The target is an F-box domain-containing protein from Brassicaceae.

Target sequence: MASMSMSSREKRRKRKREPTPASNPTPASTPRWSSPIPSLPYDLVLLCVTRVSRLYYPTLSLVSKSFRSLVSSPELYKTRSLFGFTESCLYVCSESLGGSADWYTLCRKPDKTLKSGSSGYALARVPVPNSPSSVFRKVVAVGSNIYNIAMPTFLSVLPRVSILDCKSHSWIEAPSLPVELHSFSASVVDHKIYVAGFDHRLMKNSFEVFDTQTRVWDSFSSDKREERIKEKSVSIDGKFHVVTNEGVLAYDPKQGKWDMVVGGMCGLMCSDDYCVIGNVLYSVYEGVFKWYDTERRTWRDLQGLVGLPNITRRREFIRLGDYGGKMVVFWVHVIWTYYKKIWCAEISLERRPDTSEIWGKVE

Starting minibinder sequence: MLKEVEDLYKKLVKEFKKNFGDEEKYLKQILKQFKIELREIKKIKDKKEKKYKEEILMPEMKYYLRFIKNGQNINIVSANL

The two are predicted to dock like this:
Amino acid sequence: MASMSMSSREKRRKRKREPTPASNPTPASTPRWSSPIPSLPYDLVLLCVTRVSRLYYPTLSLVSKSFRSLVSSPELYKTRSLFGFTESCLYVCSESLGGSADWYTLCRKPDKTLKSGSSGYALARVPVPNSPSSVFRKVVAVGSNIYNIAMPTFLSVLPRVSILDCKSHSWIEAPSLPVELHSFSASVVDHKIYVAGFDHRLMKNSFEVFDTQTRVWDSFSSDKREERIKEKSVSIDGKFHVVTNEGVLAYDPKQGKWDMVVGGMCGLMCSDDYCVIGNVLYSVYEGVFKWYDTERRTWRDLQGLVGLPNITRRREFIRLGDYGGKMVVFWVHVIWTYYKKIWCAEISLERRPDTSEIWGKVE
Amino acid sequence: MLKEVEDLYKKLVKEFKKNFGDEEKYLKQILKQFKIELREIKKIKDKKEKKYKEEILMPEMKYYLRFIKNGQNINIVSANL
């Protein structure tokens, strides 16, 4: 089980941040040499770095300006894709007092020790967008980009969309959501972000879709749906699922058609958190992990979970995520009013064909 | 509607006293603003506008209630690179 410590204090200026910046003596002319290791051709160094996990790129960026330029270069990521060395890269958005957010990415600690059982994981800071404080936020990923859709506080304005380019860690602003939704759900189908919410001014549901390739919003759904949309959604089998006061609705973008999901999937409404991994919906409620069996239309216990910390304590909450097909679990333990301690664990998942059970193994 | 929003405000004040002892400047200002907005909503004569104002205040109050009780929320997401 991996453990990472992340603390939040009352002011953003008091945040602890490691690593130490690398010092590079003087700017060198890029035309005179382009290889981060002068004794090796640039192309060879590039190929070596493509085989290095992104977990180590923050450390490489501290070695020299040449390495920093390489690890953020479009050519590196194009090469990684061409040779099949792409990987899942985990990001954490941590909300602060007043509705702003800090962003982190998972990396390896630069400090190598002989400690047994240590994961060596840390969180490296990512630049934050220049955006107003928000009272509601949904975060989704499409390809190498992360989309932050946030409703600003105290204003009747449209939700704002900020895009993090994970290759460069740069932010750009996208067109705002075209309707005033003060809370909503968002989930990804293919390369589009589906958003559903209740428009309190018009007293009706609104259904909007963002095409990440064209960066244009459009409305979806020709059907009138009067079920009150809630703030939870998932994408399963290429369909957008959203929780309502009357159950779960599934929208099929290929047919443009809604259907009510039969069975117990609406139990998702009561979960503490949920995620989809490998097209399977997982949830946690009061420390009990379950997965939704679409064939049996029921929630089933996730088997084999041993070695997890006691997560039934008061002042704890859990967040779940997909990390390369494994489940990542974050426990947040409130120690003081302003201080929280966070642990994480990776759980590998296996469906056993003879029992049709899904088993987890804490790593 | 107004009753539901007022109940949520009372819960906010209770939790703020419990967790911060009424001493955190930013949250204190936020609660004052909520009180002002509730007072102004009572003055609204148009029923549609009154209901709208009540409904949009709810998500904002729920956000601060979660923050007061639990502190920093986190979101986890993975990109493919």

All structures and outcomes here are computed rather than measured, so real binding may differ.

## Mutant 1: E24N

What does E24N, in a binder loop, do to the starting design? It is predicted to destabilize the complex. E24 rests against target L97 and Y338, whereas the shorter, neutral asparagine only grazes target T337. Losing that packing may explain the result. The starting design remains the baseline.

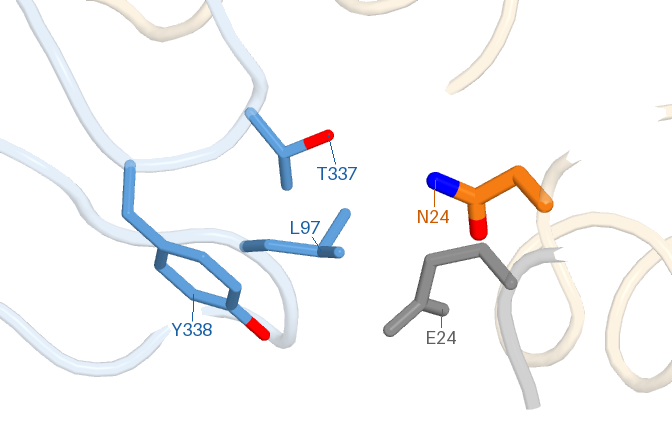
E24N near target L97, T337 and Y338, with the old side chain gray, the new one orange and target residues blue. Here and below, any dashes link polar atoms that lie close in one sampled model; the text follows the consensus of the predictions, so the two can differ.

## Mutant 2: N80K

How does N80K, at the end of the binder's strand, fare? Predicted binding is weaker. The backbone hydrogen bond to target G143 survives and lysine adds contact with target T86, so the local contacts do not explain the drop. Elsewhere, binder E49 loses its salt bridge to target R201.

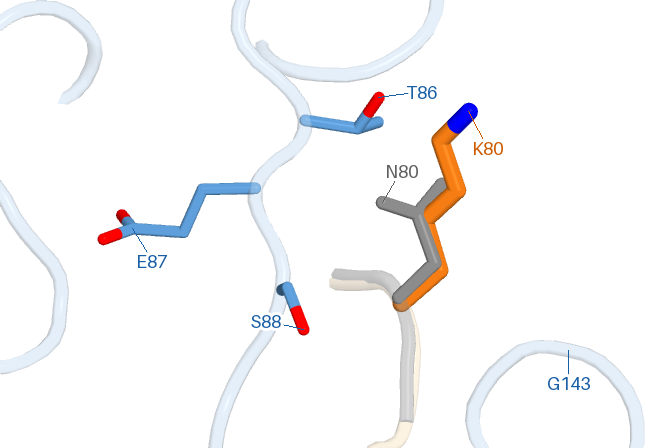
N80K beside target T86, E87, S88 and G143.

## Mutant 3: Y64W

What happens when Y64W enlarges a ring in the binder's third helix? The change is expected to help. Tyrosine only brushes target T153, but tryptophan lies against target V135 and F136. Its broad ring probably covers this hydrophobic patch well, although binder E60 and Y63 give up their contacts with V135. Y64W joins the baseline.

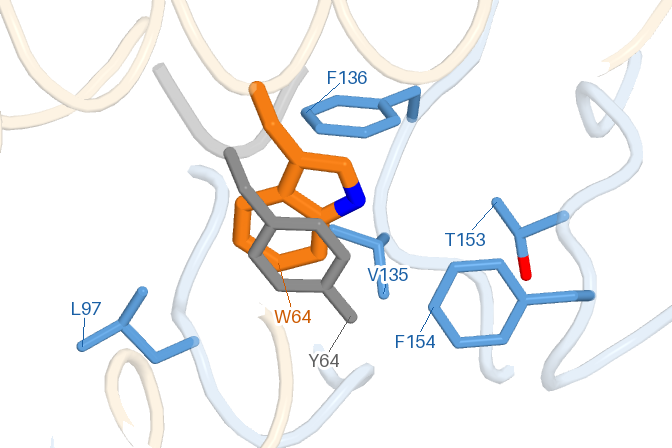
Y64W among target L97, V135, F136, T153 and F154.

## Mutant 4: E55V

What is the effect of E55V in the same helix? It is predicted to be strongly deleterious. E55 touches target H200 and M203, while valine finds no lasting partner and the binder docks differently. Valine's short reach and lower helix propensity could both contribute.

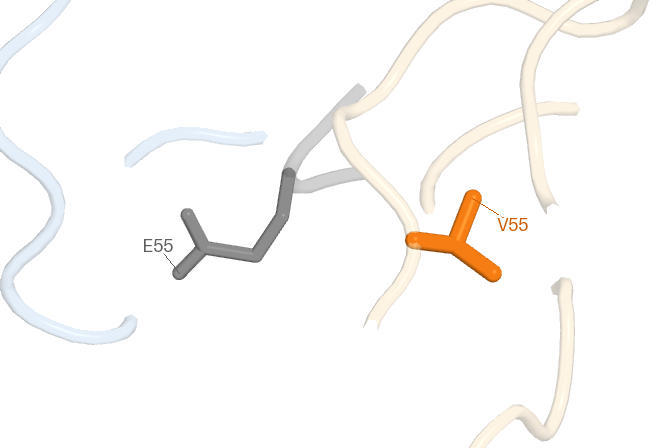
E55V, with the old binder laid onto the new pose and no target residue close enough to draw.

## Mutant 5: E60L, F67Y, S78T, A79R

How do E60L and F67Y in the third helix combine with S78T and A79R in the strand? Together they are expected to hurt. L60 loses glutamate's contacts with target T153 and F154, including a hydrogen bond to the F154 backbone. Y67 keeps target L97 but leaves F136.

In the strand, T78 preserves the hydrogen bond to the target D322 backbone, and R79 stays paired with target C89. The helix losses are a plausible cause, but no change is tested alone.

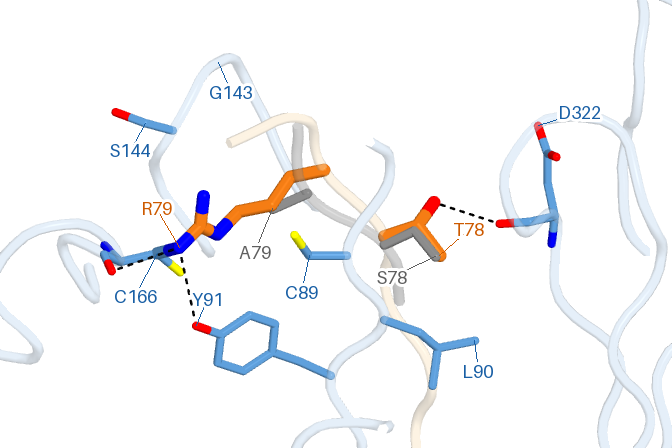
A79R and S78T near target C89, L90, C166 and D322.

## Mutant 6: N19Q, F67Y, N70Q, N73K

What follows from the helix changes N19Q, F67Y and N70Q, plus N73K in the strand? Predicted binding is much weaker. The binder shifts, Q19 loses the hydrogen bonds to target R314 and R315, Y67 leaves target L97, and Q70 trades target F317 for E316.

K73 keeps its backbone pairing with target E95, but loses the hydrogen bond to target R319 and sits near target K138. Repulsion between the lysines may add to the other losses.

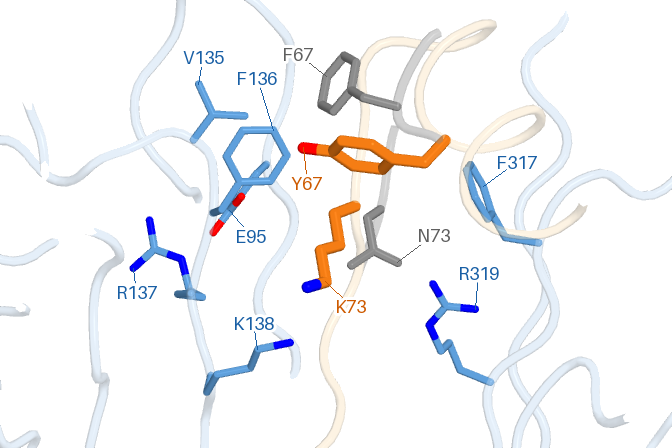
N73K and F67Y with target E95, F136, K138 and R319.

## Mutant 7: E24N, Y26F, E60D, V77T

What if E24N comes with Y26F in the second helix, E60D in the third and V77T in the strand? The set is predicted to destabilize the complex greatly. N24 barely reaches target L97. F26 loses tyrosine's hydrogen bond to the L97 backbone and moves to target F136 and M151.

The shorter D60 no longer holds target T153 and F154. T77 stays paired with target Y91 but loses contact with target V140 and A141. The blame cannot be assigned to any one change.

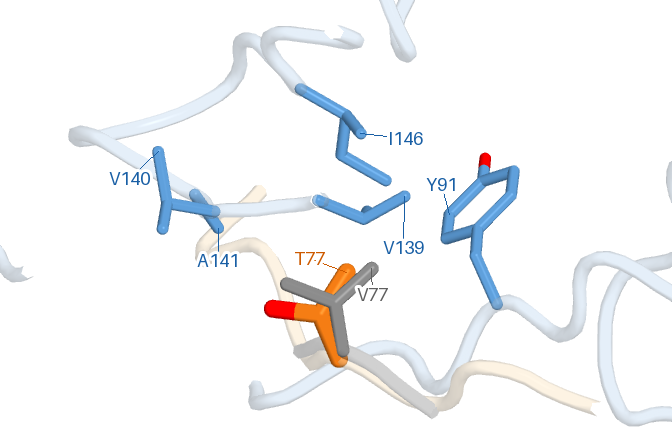
V77T beside target Y91, V139, V140, A141 and I146.

## Mutant 8: A79M

How does the binder's strand respond to A79M? This change is expected to hurt badly. Alanine sits against target S144 and C166 and pairs with the target C89 backbone. Methionine keeps all of these and also reaches target Y91, A141 and I146, so its contacts do not explain the outcome. The added bulk may disturb how the binder sits, since the distant hydrogen bond from binder Y63 to target E231 disappears.

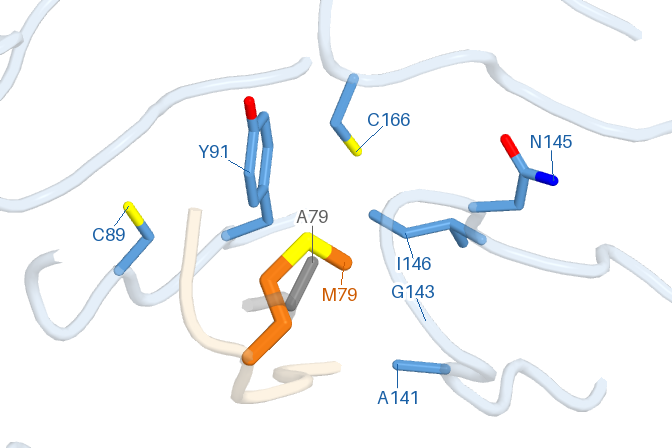
A79M among target C89, Y91, A141, I146 and C166.

## Mutant 9: I56L

Does I56L, which moves a branch point in a third-helix side chain, matter? It is predicted to be highly deleterious. I56 nestles against target H182 and H200, whereas L56 meets target C266 in a shifted pose. Binder Y26 and F34 also leave target L97 and F154, respectively. Shape, beyond hydrophobicity alone, seems to matter here.

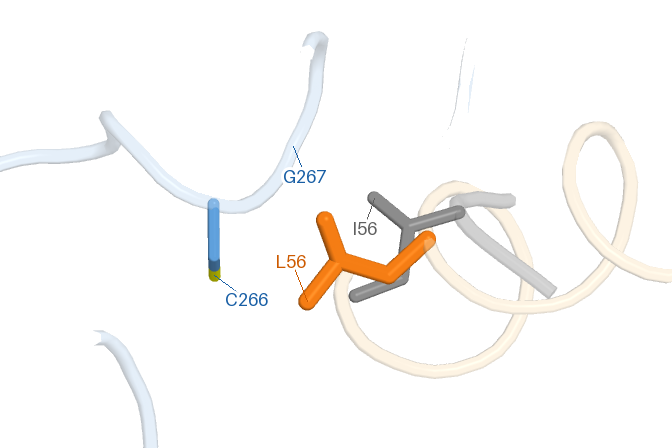
I56L near target C266 and G267, with the old binder laid onto the new pose.

## Mutant 10: I30T, E49K, Y63L, K69N

What do I30T in the second helix and E49K, Y63L and K69N in the third do together? They make predicted binding far weaker. Reversing the charge at binder position 49 removes the salt bridge to target R201. Y63 contacts target F136 and M151 and hydrogen-bonds to target E231, while leucine only skims F136 and E231.

Binder positions 30 and 69 lose only faint contacts, which makes the other two changes the likelier causes.

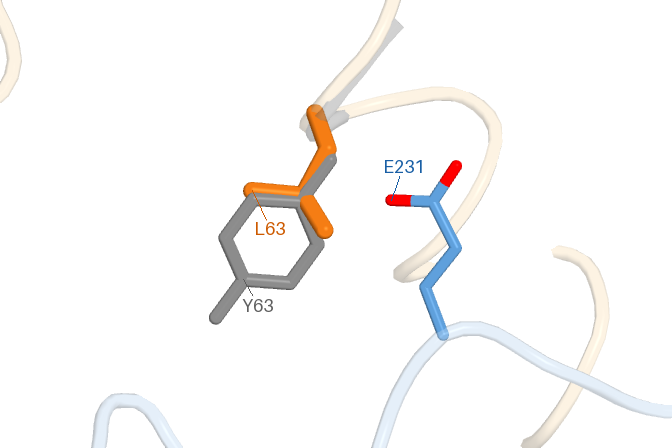
Y63L near target E231, with the old binder laid onto the new pose.

## Mutant 11: K18E, N73Y, N75L, S78E

How does K18E in the first helix fare alongside the strand changes N73Y, N75L and S78E? The combination is predicted to be deleterious. Binder position 18 stays in marginal contact with target R314. The strand's backbone pairing holds, but Y73 and L75 lose the hydrogen bonds to target R319 and E95, respectively.

E78 swaps serine's hydrogen bond to the target D322 backbone for bonds to target S88 and G324, and brings a negative charge close to D322. The lost bonds and repulsion may outweigh the gains.

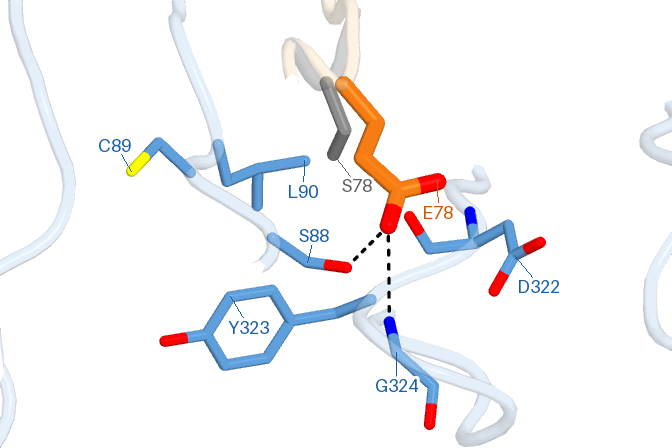
S78E beside target S88, D322, Y323 and G324.

## Mutant 12: E49Y

What does E49Y alone do in the third helix? It is predicted to destabilize the complex severely. The salt bridge to target R201 disappears, and tyrosine makes no consistent contact in return. This suggests that the charge pair helps anchor the helix, in keeping with the mutant that contains E49K.

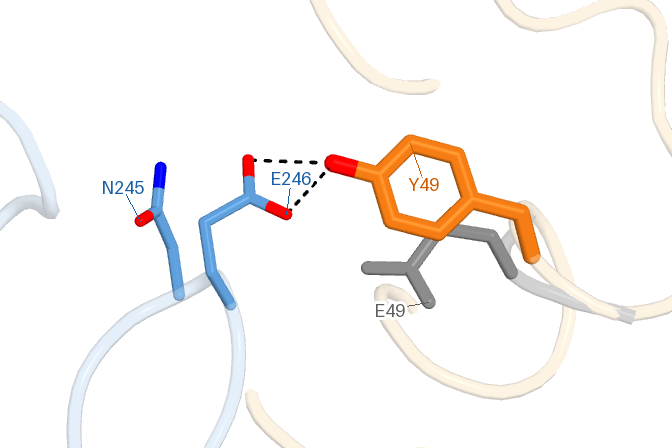
E49Y near target N245 and E246, with the old binder laid onto the new pose.

## Mutant 13: Y63H, F67L, I68V, V77T

What comes of Y63H, F67L and I68V in the third helix, together with V77T? Predicted binding is stronger. Unlike leucine, H63 preserves tyrosine's contacts with target F136 and M151 and its hydrogen bond to target E231. L67 still spans target L97 and F136, and V68 lightly touches target L97 and R315, where isoleucine has no steady partner.

T77 gives up target V140 but adds a hydrogen bond to the target A141 backbone. That bond is absent in mutant 7, which also carries V77T, so it seems to depend on context. The gain belongs to the set, and all four changes enter the baseline.

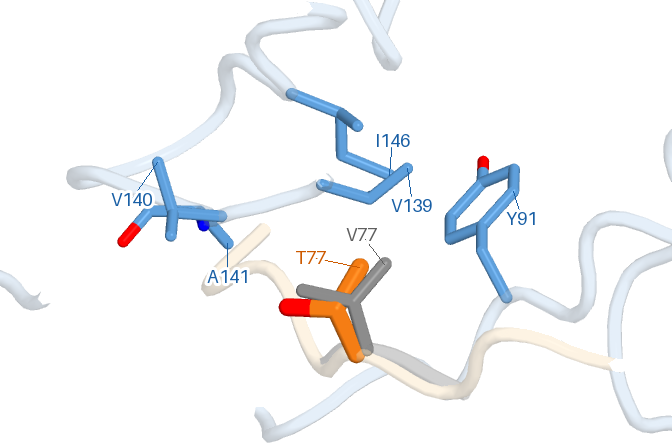
V77T with target Y91, V139, V140, A141 and I146.

## Mutant 14: N80K

How does N80K behave on this baseline? Here it is predicted to be neutral. Either residue makes the same backbone hydrogen bond to target G143, and the baseline keeps N80. The contrast with mutant 2 suggests that the cost of a change depends on the surrounding design.

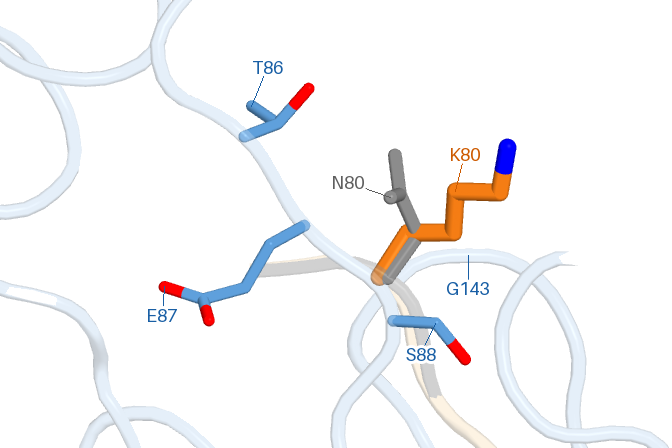
N80K near target T86, E87, S88 and G143.

## What this target wants

The best design is mutant 13, which carries Y63H, Y64W, F67L, I68V and V77T. Its predicted binding is stronger than that of the starting design, and its interface is modelled with confidence.

Final sequence: MLKEVEDLYKKLVKEFKKNFGDEEKYLKQILKQFKIELREIKKIKDKKEKKYKEEILMPEMKHWLRLVKNGQNINITSANL

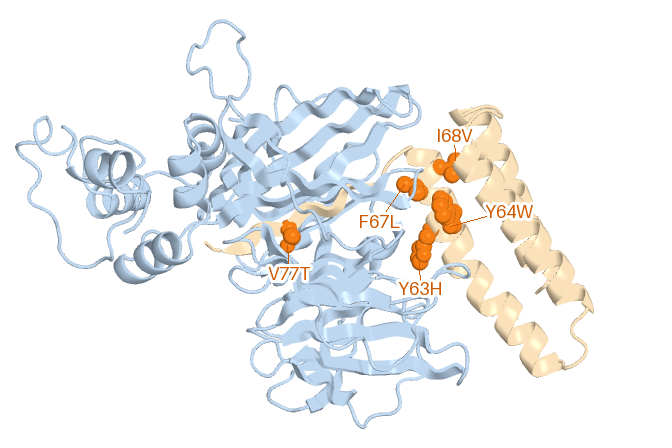
The whole final complex, with the target pale blue, the binder pale orange and side chains that differ from the start as orange spheres.

The predictions favor a binder strand, positions 73 to 80, whose backbone pairs with target E95, C93, Y91, C89 and G143. Binder I74 and I76 supply hydrophobic contact with target V332 and L90, and L81 sits against target R54 and Y77. Compact polar side chains at binder N73, N75, T77 and S78 add hydrogen bonds, while position 79 appears best kept small.

In the third helix, the predictions favor acidic E49 for target R201, E55 and I56 against target H200, and E60 reaching the target F154 backbone. Around target F136, they favor a hydrogen-bonding ring at binder position 63, tryptophan at 64, and leucine or phenylalanine at 67. Binder F20, Y26 and L27 cover target L97, and glutamate is preferred to asparagine at position 24.

The predictions argue against removing the salt bridge at 49, placing valine at 55 or leucine at 56, and enlarging position 79. Less certainly, since the evidence comes from combined changes, they disfavor like charges beside target K138 or D322.